# Side-chain requirements of a minibinder against nucleoid-associated protein K1X39_14745

The target is nucleoid-associated protein K1X39_14745, from Chloroflexota.

Target sequence: MAKGRRTDFVPRASAPAGGMGINSNTLQRIQQMQDDMKRTQEELEHEIINVTAAGGAITIAVSGQQRIQSIKLDPALVDPNDIGMLEDTLVAAVNEAIVASQAHSAKRLEAVTGGVNIPGFM

Starting binder sequence: MSARLEKILLLHHFKMAMPTAPEEEKESMLRDRKRQVYEIAERHGFDSKDAIEFALLFLESLYENN

Modelled complex:
């Protein structure tokens, strides 16, 4: 069975000159970190952060992927003669929920190491 | 925010953006993210050559998988 000598003629001259280059250890670390990031992203959708706003009158459940799951309002917050106040309050509450979700996901992603021991990635 | 966290978030945001990006924009997006890796190092005064190169290779891997 004749095998081509492809690996011998793979353009080594087209590989990046100097630096780290692509070796099996580095590729393995990149793949591991990608897998860990993917797993973390999938888990974040199911991780619920509960955010209270407006002195407890609003409760928002938000996923780690910034998907709002529910909004609960104290009925006392609803004034038909001032819907603008309710709208402003909800905007603030939703923005707080988004910030909380982002903080949560950043902490989860910061823990992703993939076994990488590189200064600046530790 | 630490240089490490900035790089992790940069990689994450690029990963999330690539699947829906217009094909003609993807190469310029890669170049922009690579420039940002160096900008992170500059803002923090120092980053190791190995960390910079790892981040750049990671961006290439994400680009090639999308």
């Amino acid at each position: 069975m004749a095998k081509g000598r492809r690996t011998d003629f793979v353009p080594r001259a087209s590989a990046p000159a100097g630096g780290m280059g692509i070796n099996s250890n580095t590729l393995q670390r990149i793949q591991q970190m990608q897998d860990d990031m993917k797993r973390t992203q999938e888990e974040l959708e199911h991780e619920i952060i509960n955010v209270t706003a407006a002195g407890g009158a609003i409760t928002i459940a938000v996923s780690g992927q910034q998907r709002i799951q529910s909004i609960k309002l104290d009925p006392a917050l609803v004034d038909p003669n001032d819907i603008g106040m309710l709208e402003d309050t909800l905007v603030a509450a939703v923005n707080e929920a988004i910030v909380a979700s982002q903080a949560h996901s950043a902490k989860r992603l910061e823990a992703v190491t993939g076994g990488v021991n590189i200064p600046g990635f530790m | 925010m630490s240089a490490r966290l900035e790089k992790i978030l940069l990689l994450h945001h690029f990963k999330m953006a690539m699947p829906t990006a217009p094909e003609e924009e993807k190469e310029s997006m890669l170049r922009d993210r690579k420039r940002q890796v160096y900008e992170i190092a500059e803002r923090h005064g120092f980053d190791s050559k190995d960390a910079i190169e790892f981040a750049l290779l990671f961006l290439e891997s994400l680009y090639e998988n999308n």

All structures and binding effects described here are computed predictions, and none is an experimental measurement.

## Helix 1 and the end of helix 3

The first mutant combines p.Lys15Leu and p.Leu62Val in the binder, and the predicted consequence for complex formation is a large loss. In the starting design, Lys15 on helix 1 has no lasting target contact, while Leu62 on helix 3 rests against target Gln34. The mutant cannot be placed reliably on the target, and the pair alone does not show which swap is responsible. The starting design remains the current lead.

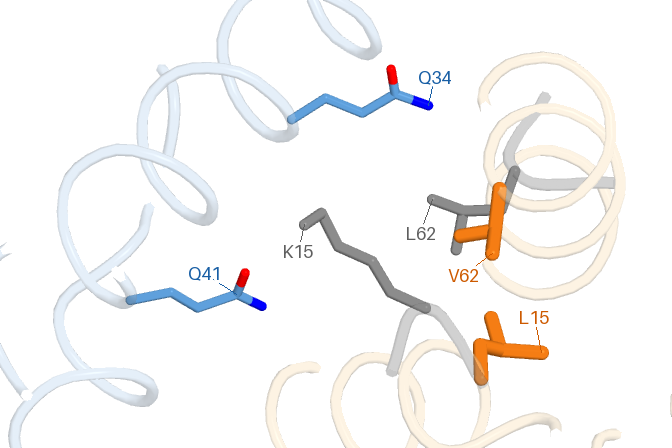
The p.Lys15Leu and p.Leu62Val swaps, overlaid on the earlier pose near target Gln34 and Gln41, with old side chains gray, new ones orange and target residues blue. Dashes in these pictures mark polar contacts in a single prediction; the text follows the consensus of the predictions, so the two can differ.

After p.Lys15Leu alone, the binder is predicted to hold the target far more loosely than the current lead does. Exchanging this charged side chain for a hydrophobic one is enough, in this sequence, to leave the complex without a defined arrangement. Since Lys15 has no steady partner to lose, the contacts do not explain the result. The swap is not retained.

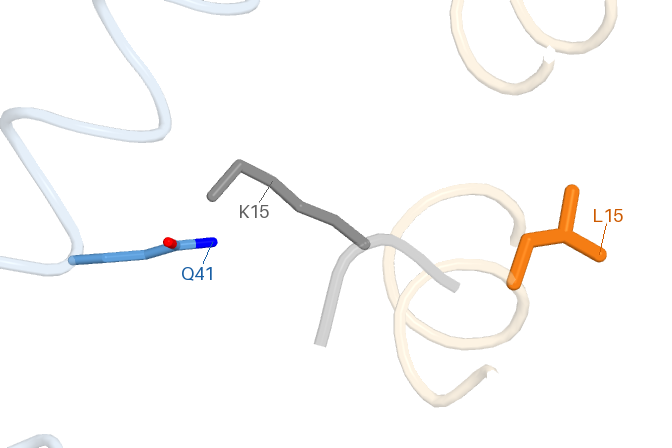
The p.Lys15Leu swap, overlaid on the earlier pose beside target Gln41.

In the mutant carrying p.Leu9Ser and p.Leu11Ala, the binder's modelled hold is much weaker. Both leucines lie on helix 1, with Leu9 against target Ala106 and Leu11 against target Phe121. Serine and alanine offer much less nonpolar surface, which may be why no dependable binding geometry emerges. Both swaps are dropped.

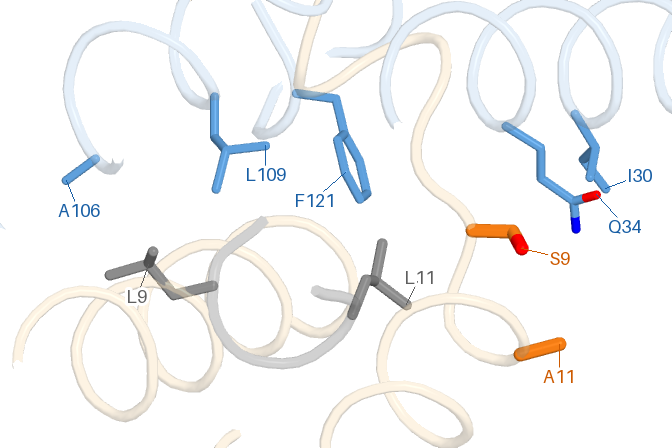
The p.Leu9Ser and p.Leu11Ala swaps on the earlier pose, with target Ala106, Leu109 and Phe121.

For p.Lys7Ile together with p.Leu62Val, the computed effect on complex formation is a gain. On helix 1, Lys7 lies against target Phe121 and hydrogen-bonds to the backbone of target Gly120; isoleucine keeps only the Phe121 contact. The shorter Val62 just grazes target Gln34. Elsewhere, binder Lys15 now meets target Gln34 and binder Asp50 meets target Pro119, while binder Phe54 loses target Phe121. A wholly nonpolar neighbour may suit that aromatic ring better than lysine, although neither swap is tested alone. This mutant becomes the current lead.

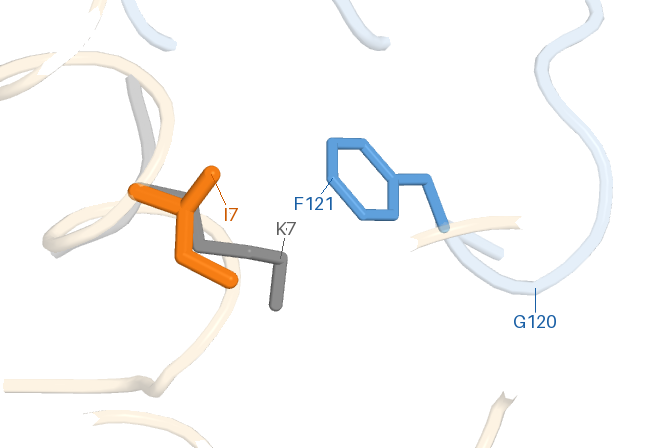
The p.Lys7Ile swap beside target Gly120 and Phe121.

With p.Leu9Phe, the binder is expected to grip the target more loosely than the current lead does. The ring keeps the contact with target Ala106 and adds target Leu109, and binder Lys15 reaches target Met37. On helix 3, however, Asp50 parts from target Pro119 and Leu57 from target Ile22. Extra bulk on one helix plausibly disturbs the seating of the other, and Leu9 stays.

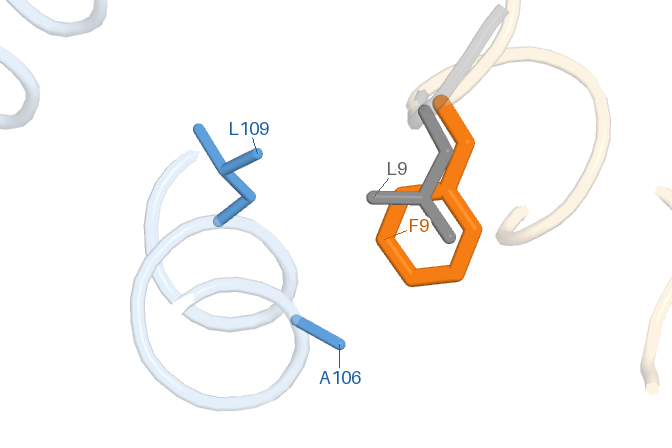
The p.Leu9Phe swap beside target Ala106 and Leu109.

## Polar contacts around target Gln34, Gln41 and Glu110

In the mutant with p.Glu53Arg and p.Ser61Val, both on helix 3, the predicted hold is much weaker. Glu53 has no persistent target contact in the current lead, whereas Ser61 hydrogen-bonds to target Gln34. Valine lacks the hydroxyl for that bond, and arginine reverses the charge at position 53. Either could contribute to the absence of a well-defined complex, and neither is kept.

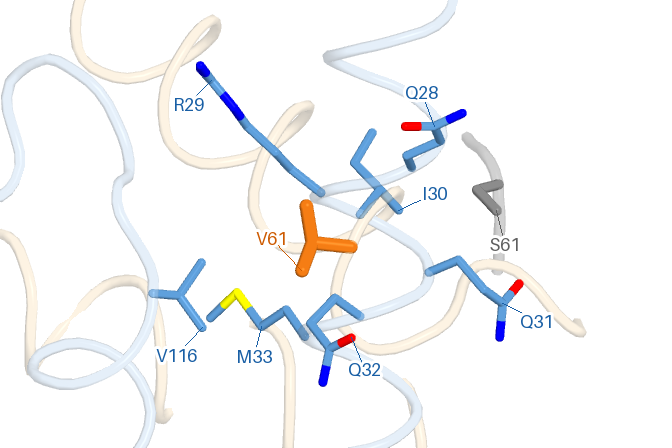
The p.Ser61Val swap on the earlier pose, with target Ile30, Gln31 and Met33.

The modelled consequence of p.Leu5His for complex formation is a loss. Leu5, early in helix 1, leans on target Glu110. Histidine preserves that contact and adds a hydrogen bond to the same residue, while binder Tyr63 and Glu64 come against target Arg6. These additions do not explain the decline, though a new hydrogen bond need not repay the cost of removing water from polar groups. The current lead keeps Leu5.

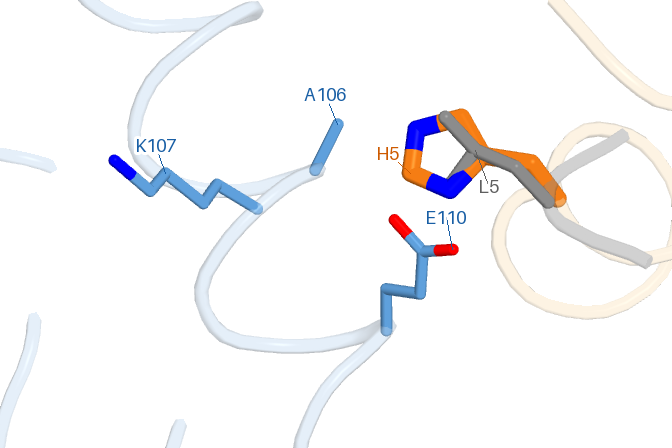
The p.Leu5His swap near target Ala106, Lys107 and Glu110.

After p.Ser2Arg and p.His12Leu, the binder is computed to hold on more loosely than the current lead. Ser2, in the N-terminal loop, only brushes target Glu110, and arginine finds no steady partner. On helix 1, Leu12 retains the packing of His12 against target Met37, Gln41 and Leu109 but cannot reproduce its hydrogen bond to Gln41. Losing the polar ring is a reasonable explanation, although an effect of Arg2 cannot be excluded. The pair is set aside.

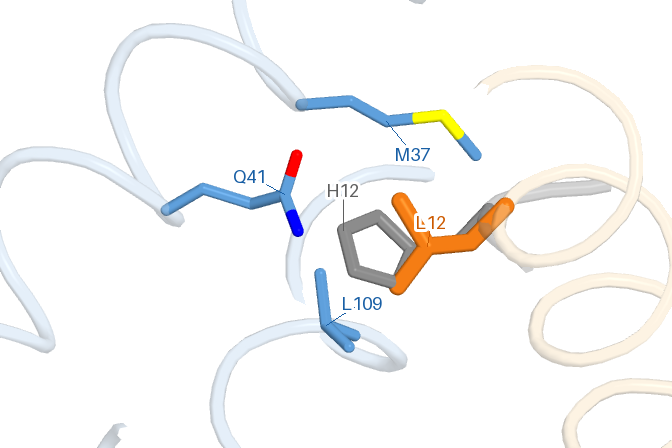
The p.His12Leu swap among target Met37, Gln41 and Leu109.

In the p.Arg4Tyr and p.Ser48His mutant, the expected hold is far weaker. Arg4 on helix 1 forms a salt bridge with target Glu110, hydrogen-bonds to target Thr113 and the backbones of Glu110 and Phe121, and lies against Phe121. Binder Ser48, in the loop before helix 3, skims target Pro119 and Gly120. The mutant has no trustworthy placement, perhaps because tyrosine lacks arginine's charge and array of donors, or because histidine crowds the loop. Neither swap goes forward.

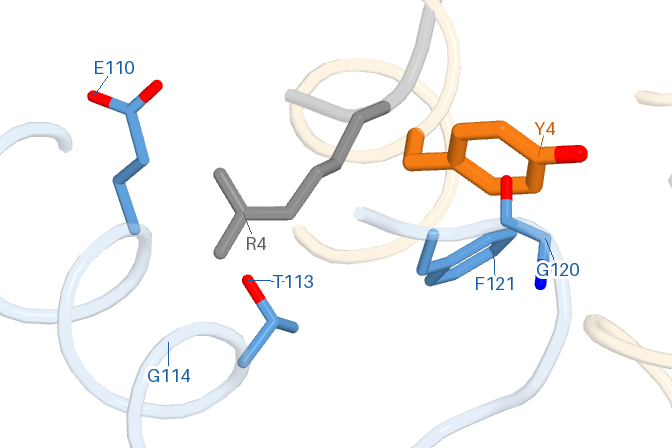
The p.Arg4Tyr swap on the earlier pose, with target Glu110, Thr113 and Phe121.

Pairing p.Ser48His with p.Ser61Ile brings a large predicted loss in complex formation. Both small serines become bulkier, the hydroxyl that bonds to target Gln34 disappears, and the binding arrangement is again unresolved. Changes at each position have now recurred in poorly performing pairs, which suggests a preference for serine without establishing it at either. The current lead is unchanged.

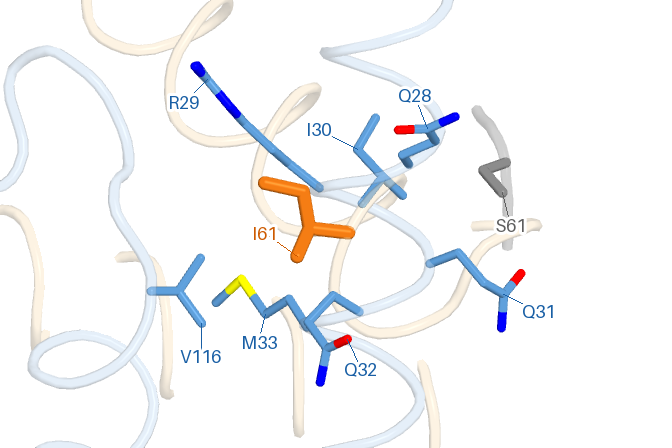
The p.Ser61Ile swap on the earlier pose, with target Ile30, Gln31 and Met33.

## The packing faces of helices 1 and 3

After p.Phe54His and p.Leu57Gln, the binder is predicted to hold the target much more loosely than the current lead does. On helix 3, Phe54 nestles among target Arg29, Ile30, Met33 and Ile118, and Leu57 touches target Ile22. Polar replacements probably match this largely hydrophobic surface poorly, and no convincing complex results. Both swaps are discarded.

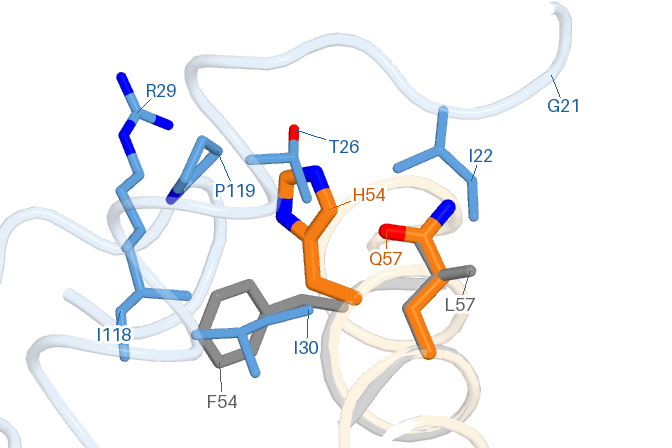
The p.Phe54His and p.Leu57Gln swaps on the earlier pose, with target Ile22, Arg29, Ile30 and Ile118.

In the mutant combining p.Leu9Phe and p.Val62Lys, the modelled hold is much weaker. In the current lead, Leu9 contacts target Ala106 and Val62 scarcely reaches target Gln34; the mutant's contacts cannot be assigned with confidence. Because p.Leu9Phe alone costs less, lysine at position 62 appears to add a penalty, at least alongside Phe9, possibly by bringing a long, charged side chain to the interface edge. Neither swap is adopted.

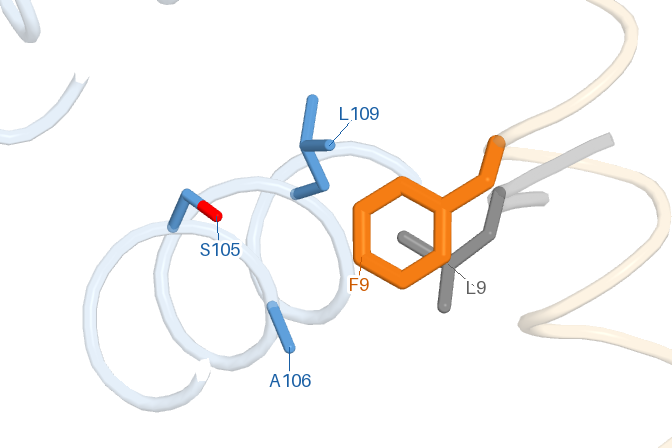
The p.Leu9Phe swap near target Ser105, Ala106 and Leu109.

For p.Ile7Met with p.Leu57Trp, the computed effect on complex formation is a loss. Met7 still meets target Phe121, but Trp57 trades target Ile22 for Ala15, Pro16 and Leu27, and the binder shifts. Its Arg4 gains hydrogen bonds to the backbones of target Thr113 and Val116. Target Leu109 picks up binder Leu5 but loses Ile8 and His12, and His12 also gives up its bond to target Gln41. The large indole may drive this rearrangement, though its effect is not isolated. Ile7 and Leu57 remain.

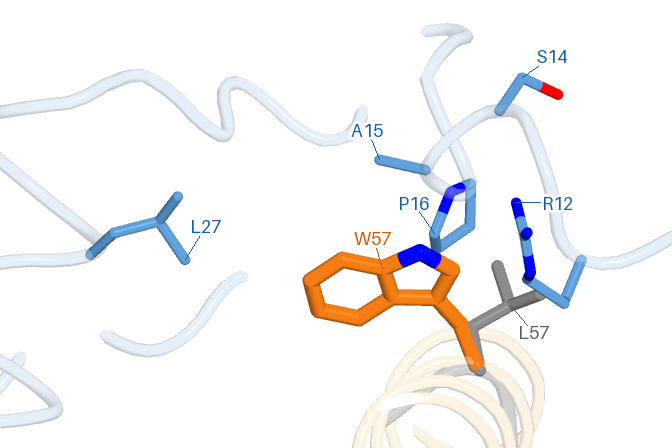
The p.Leu57Trp swap, with the old binder overlaid on the new pose near target Ala15, Pro16 and Leu27.

After p.His12Tyr, the binder is predicted to hold the target more tightly than the current lead does. Tyrosine occupies the same patch of target Met37, Gln41 and Leu109, but hydrogen-bonds to target Gln65 instead of Gln41. Binder Ile8 meanwhile loses target Phe121. Taken with the earlier leucine mutant, this suggests that the mixed polar and nonpolar patch suits a ring bearing a polar group, with tyrosine perhaps filling it better than histidine. The mutant becomes the current lead.

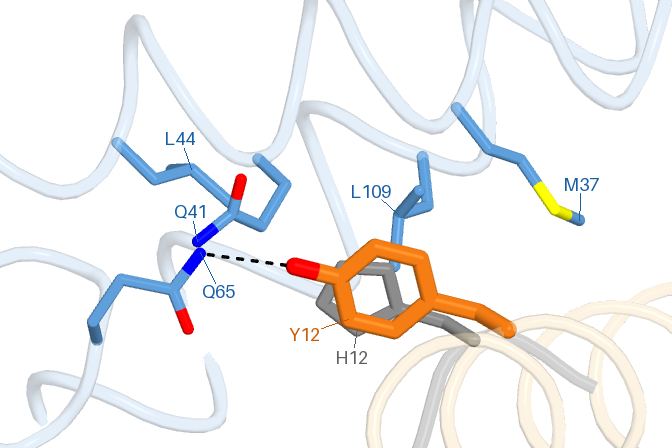
The p.His12Tyr swap among target Met37, Gln41, Leu44, Gln65 and Leu109.

In the p.Asp50Asn and p.Phe58Asp mutant, the expected hold is far weaker. On helix 3, Asp50 rests on target Pro119, while Phe58 covers target Ile30, Met33, Gln34 and Met37. No reliable binding geometry survives the swaps. Placing a short, charged side chain against isoleucine and methionines seems the likelier cause, although the milder change at position 50 may contribute. Both are rejected.

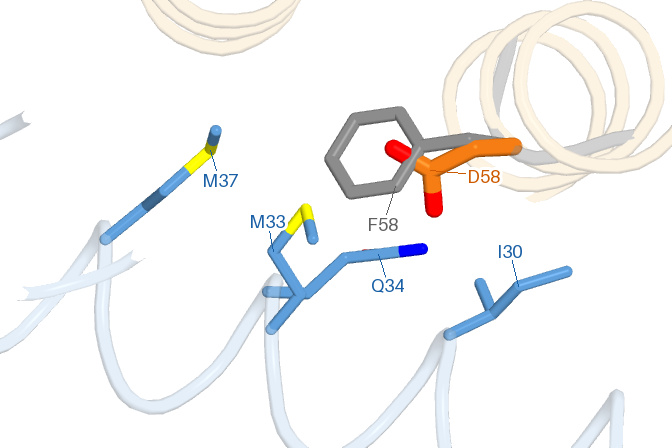
The p.Phe58Asp swap on the earlier pose, with target Ile30, Met33, Gln34 and Met37.

Combining p.Lys15Leu with p.Asp50Glu yields a predicted gain in complex formation. In the current lead, Lys15 lies against target Gln34 and Met37; leucine keeps both and adds target Lys38. Glu50 only brushes target Ile118 and Pro119, where Asp50 rested on the proline. Binder Arg4 regains its salt bridge with target Glu110, binder Met16 meets target Lys38, and Tyr12 loses its bond to target Gln65. The contrast with p.Lys15Leu in the starting design may arise because position 15 now engages the target, giving leucine a surface to cover, although Glu50 may share the credit. Both swaps are kept.

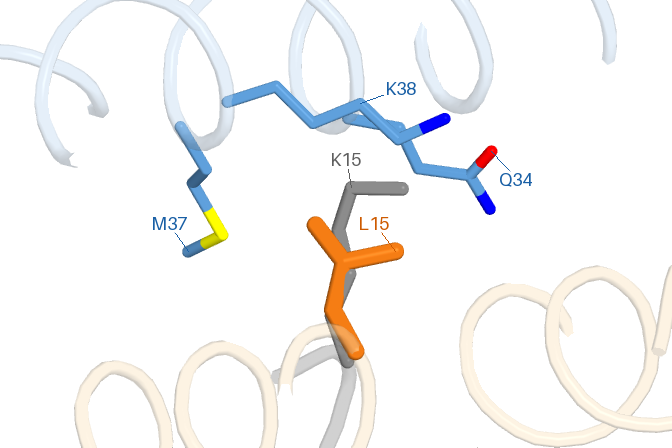
The p.Lys15Leu swap beside target Gln34, Met37 and Lys38.

## The interface as a whole

The best design of the series carries p.Lys7Ile, p.His12Tyr, p.Lys15Leu, p.Asp50Glu and p.Leu62Val. Its predicted binding is far better than that of the starting design, and its interface is modelled with confidence.

Final binder sequence: MSARLEIILLLYHFLMAMPTAPEEEKESMLRDRKRQVYEIAERHGFDSKEAIEFALLFLESVYENN

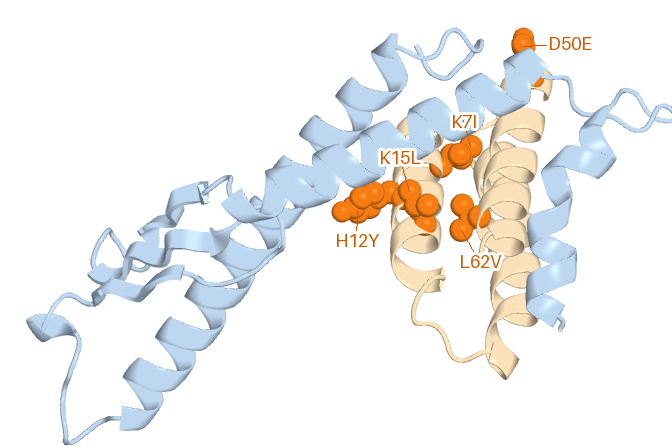
The whole final complex, with the target pale blue, the binder pale orange and side chains that differ from the start as orange spheres.

On helix 1, the predictions favor arginine at position 4, linking target Glu110, Thr113 and Phe121, followed by aliphatic side chains: Leu5 against target Glu110, Ile7 against Phe121 and Leu9 against Ala106. Binder Ile8, never varied, adds packing against target Leu109 and Thr113. Tyrosine at position 12, facing target Met37, Gln41 and Leu109, is the only improvement isolated by a single swap. Leucine at position 15 is favored only in the company of the other retained swaps.

On helix 3, the favored designs present hydrophobic Phe54 and Phe58 to the surface around target Ile30 and Met33, and Leu57 to target Ile22. Small hydroxyl side chains flank this patch, with binder Ser61 bonding to target Gln34 and the loop residue Ser48 to the backbone of target Pro119.

The predictions disfavor histidine at position 5 and phenylalanine at position 9, even though both add local contacts. On the less direct evidence of paired swaps, they also argue against replacing Arg4, shrinking Leu9 and Leu11, enlarging Ser48 or Ser61, placing tryptophan at 57 or lysine at 62, and introducing polar or charged groups at positions 54, 57 and 58.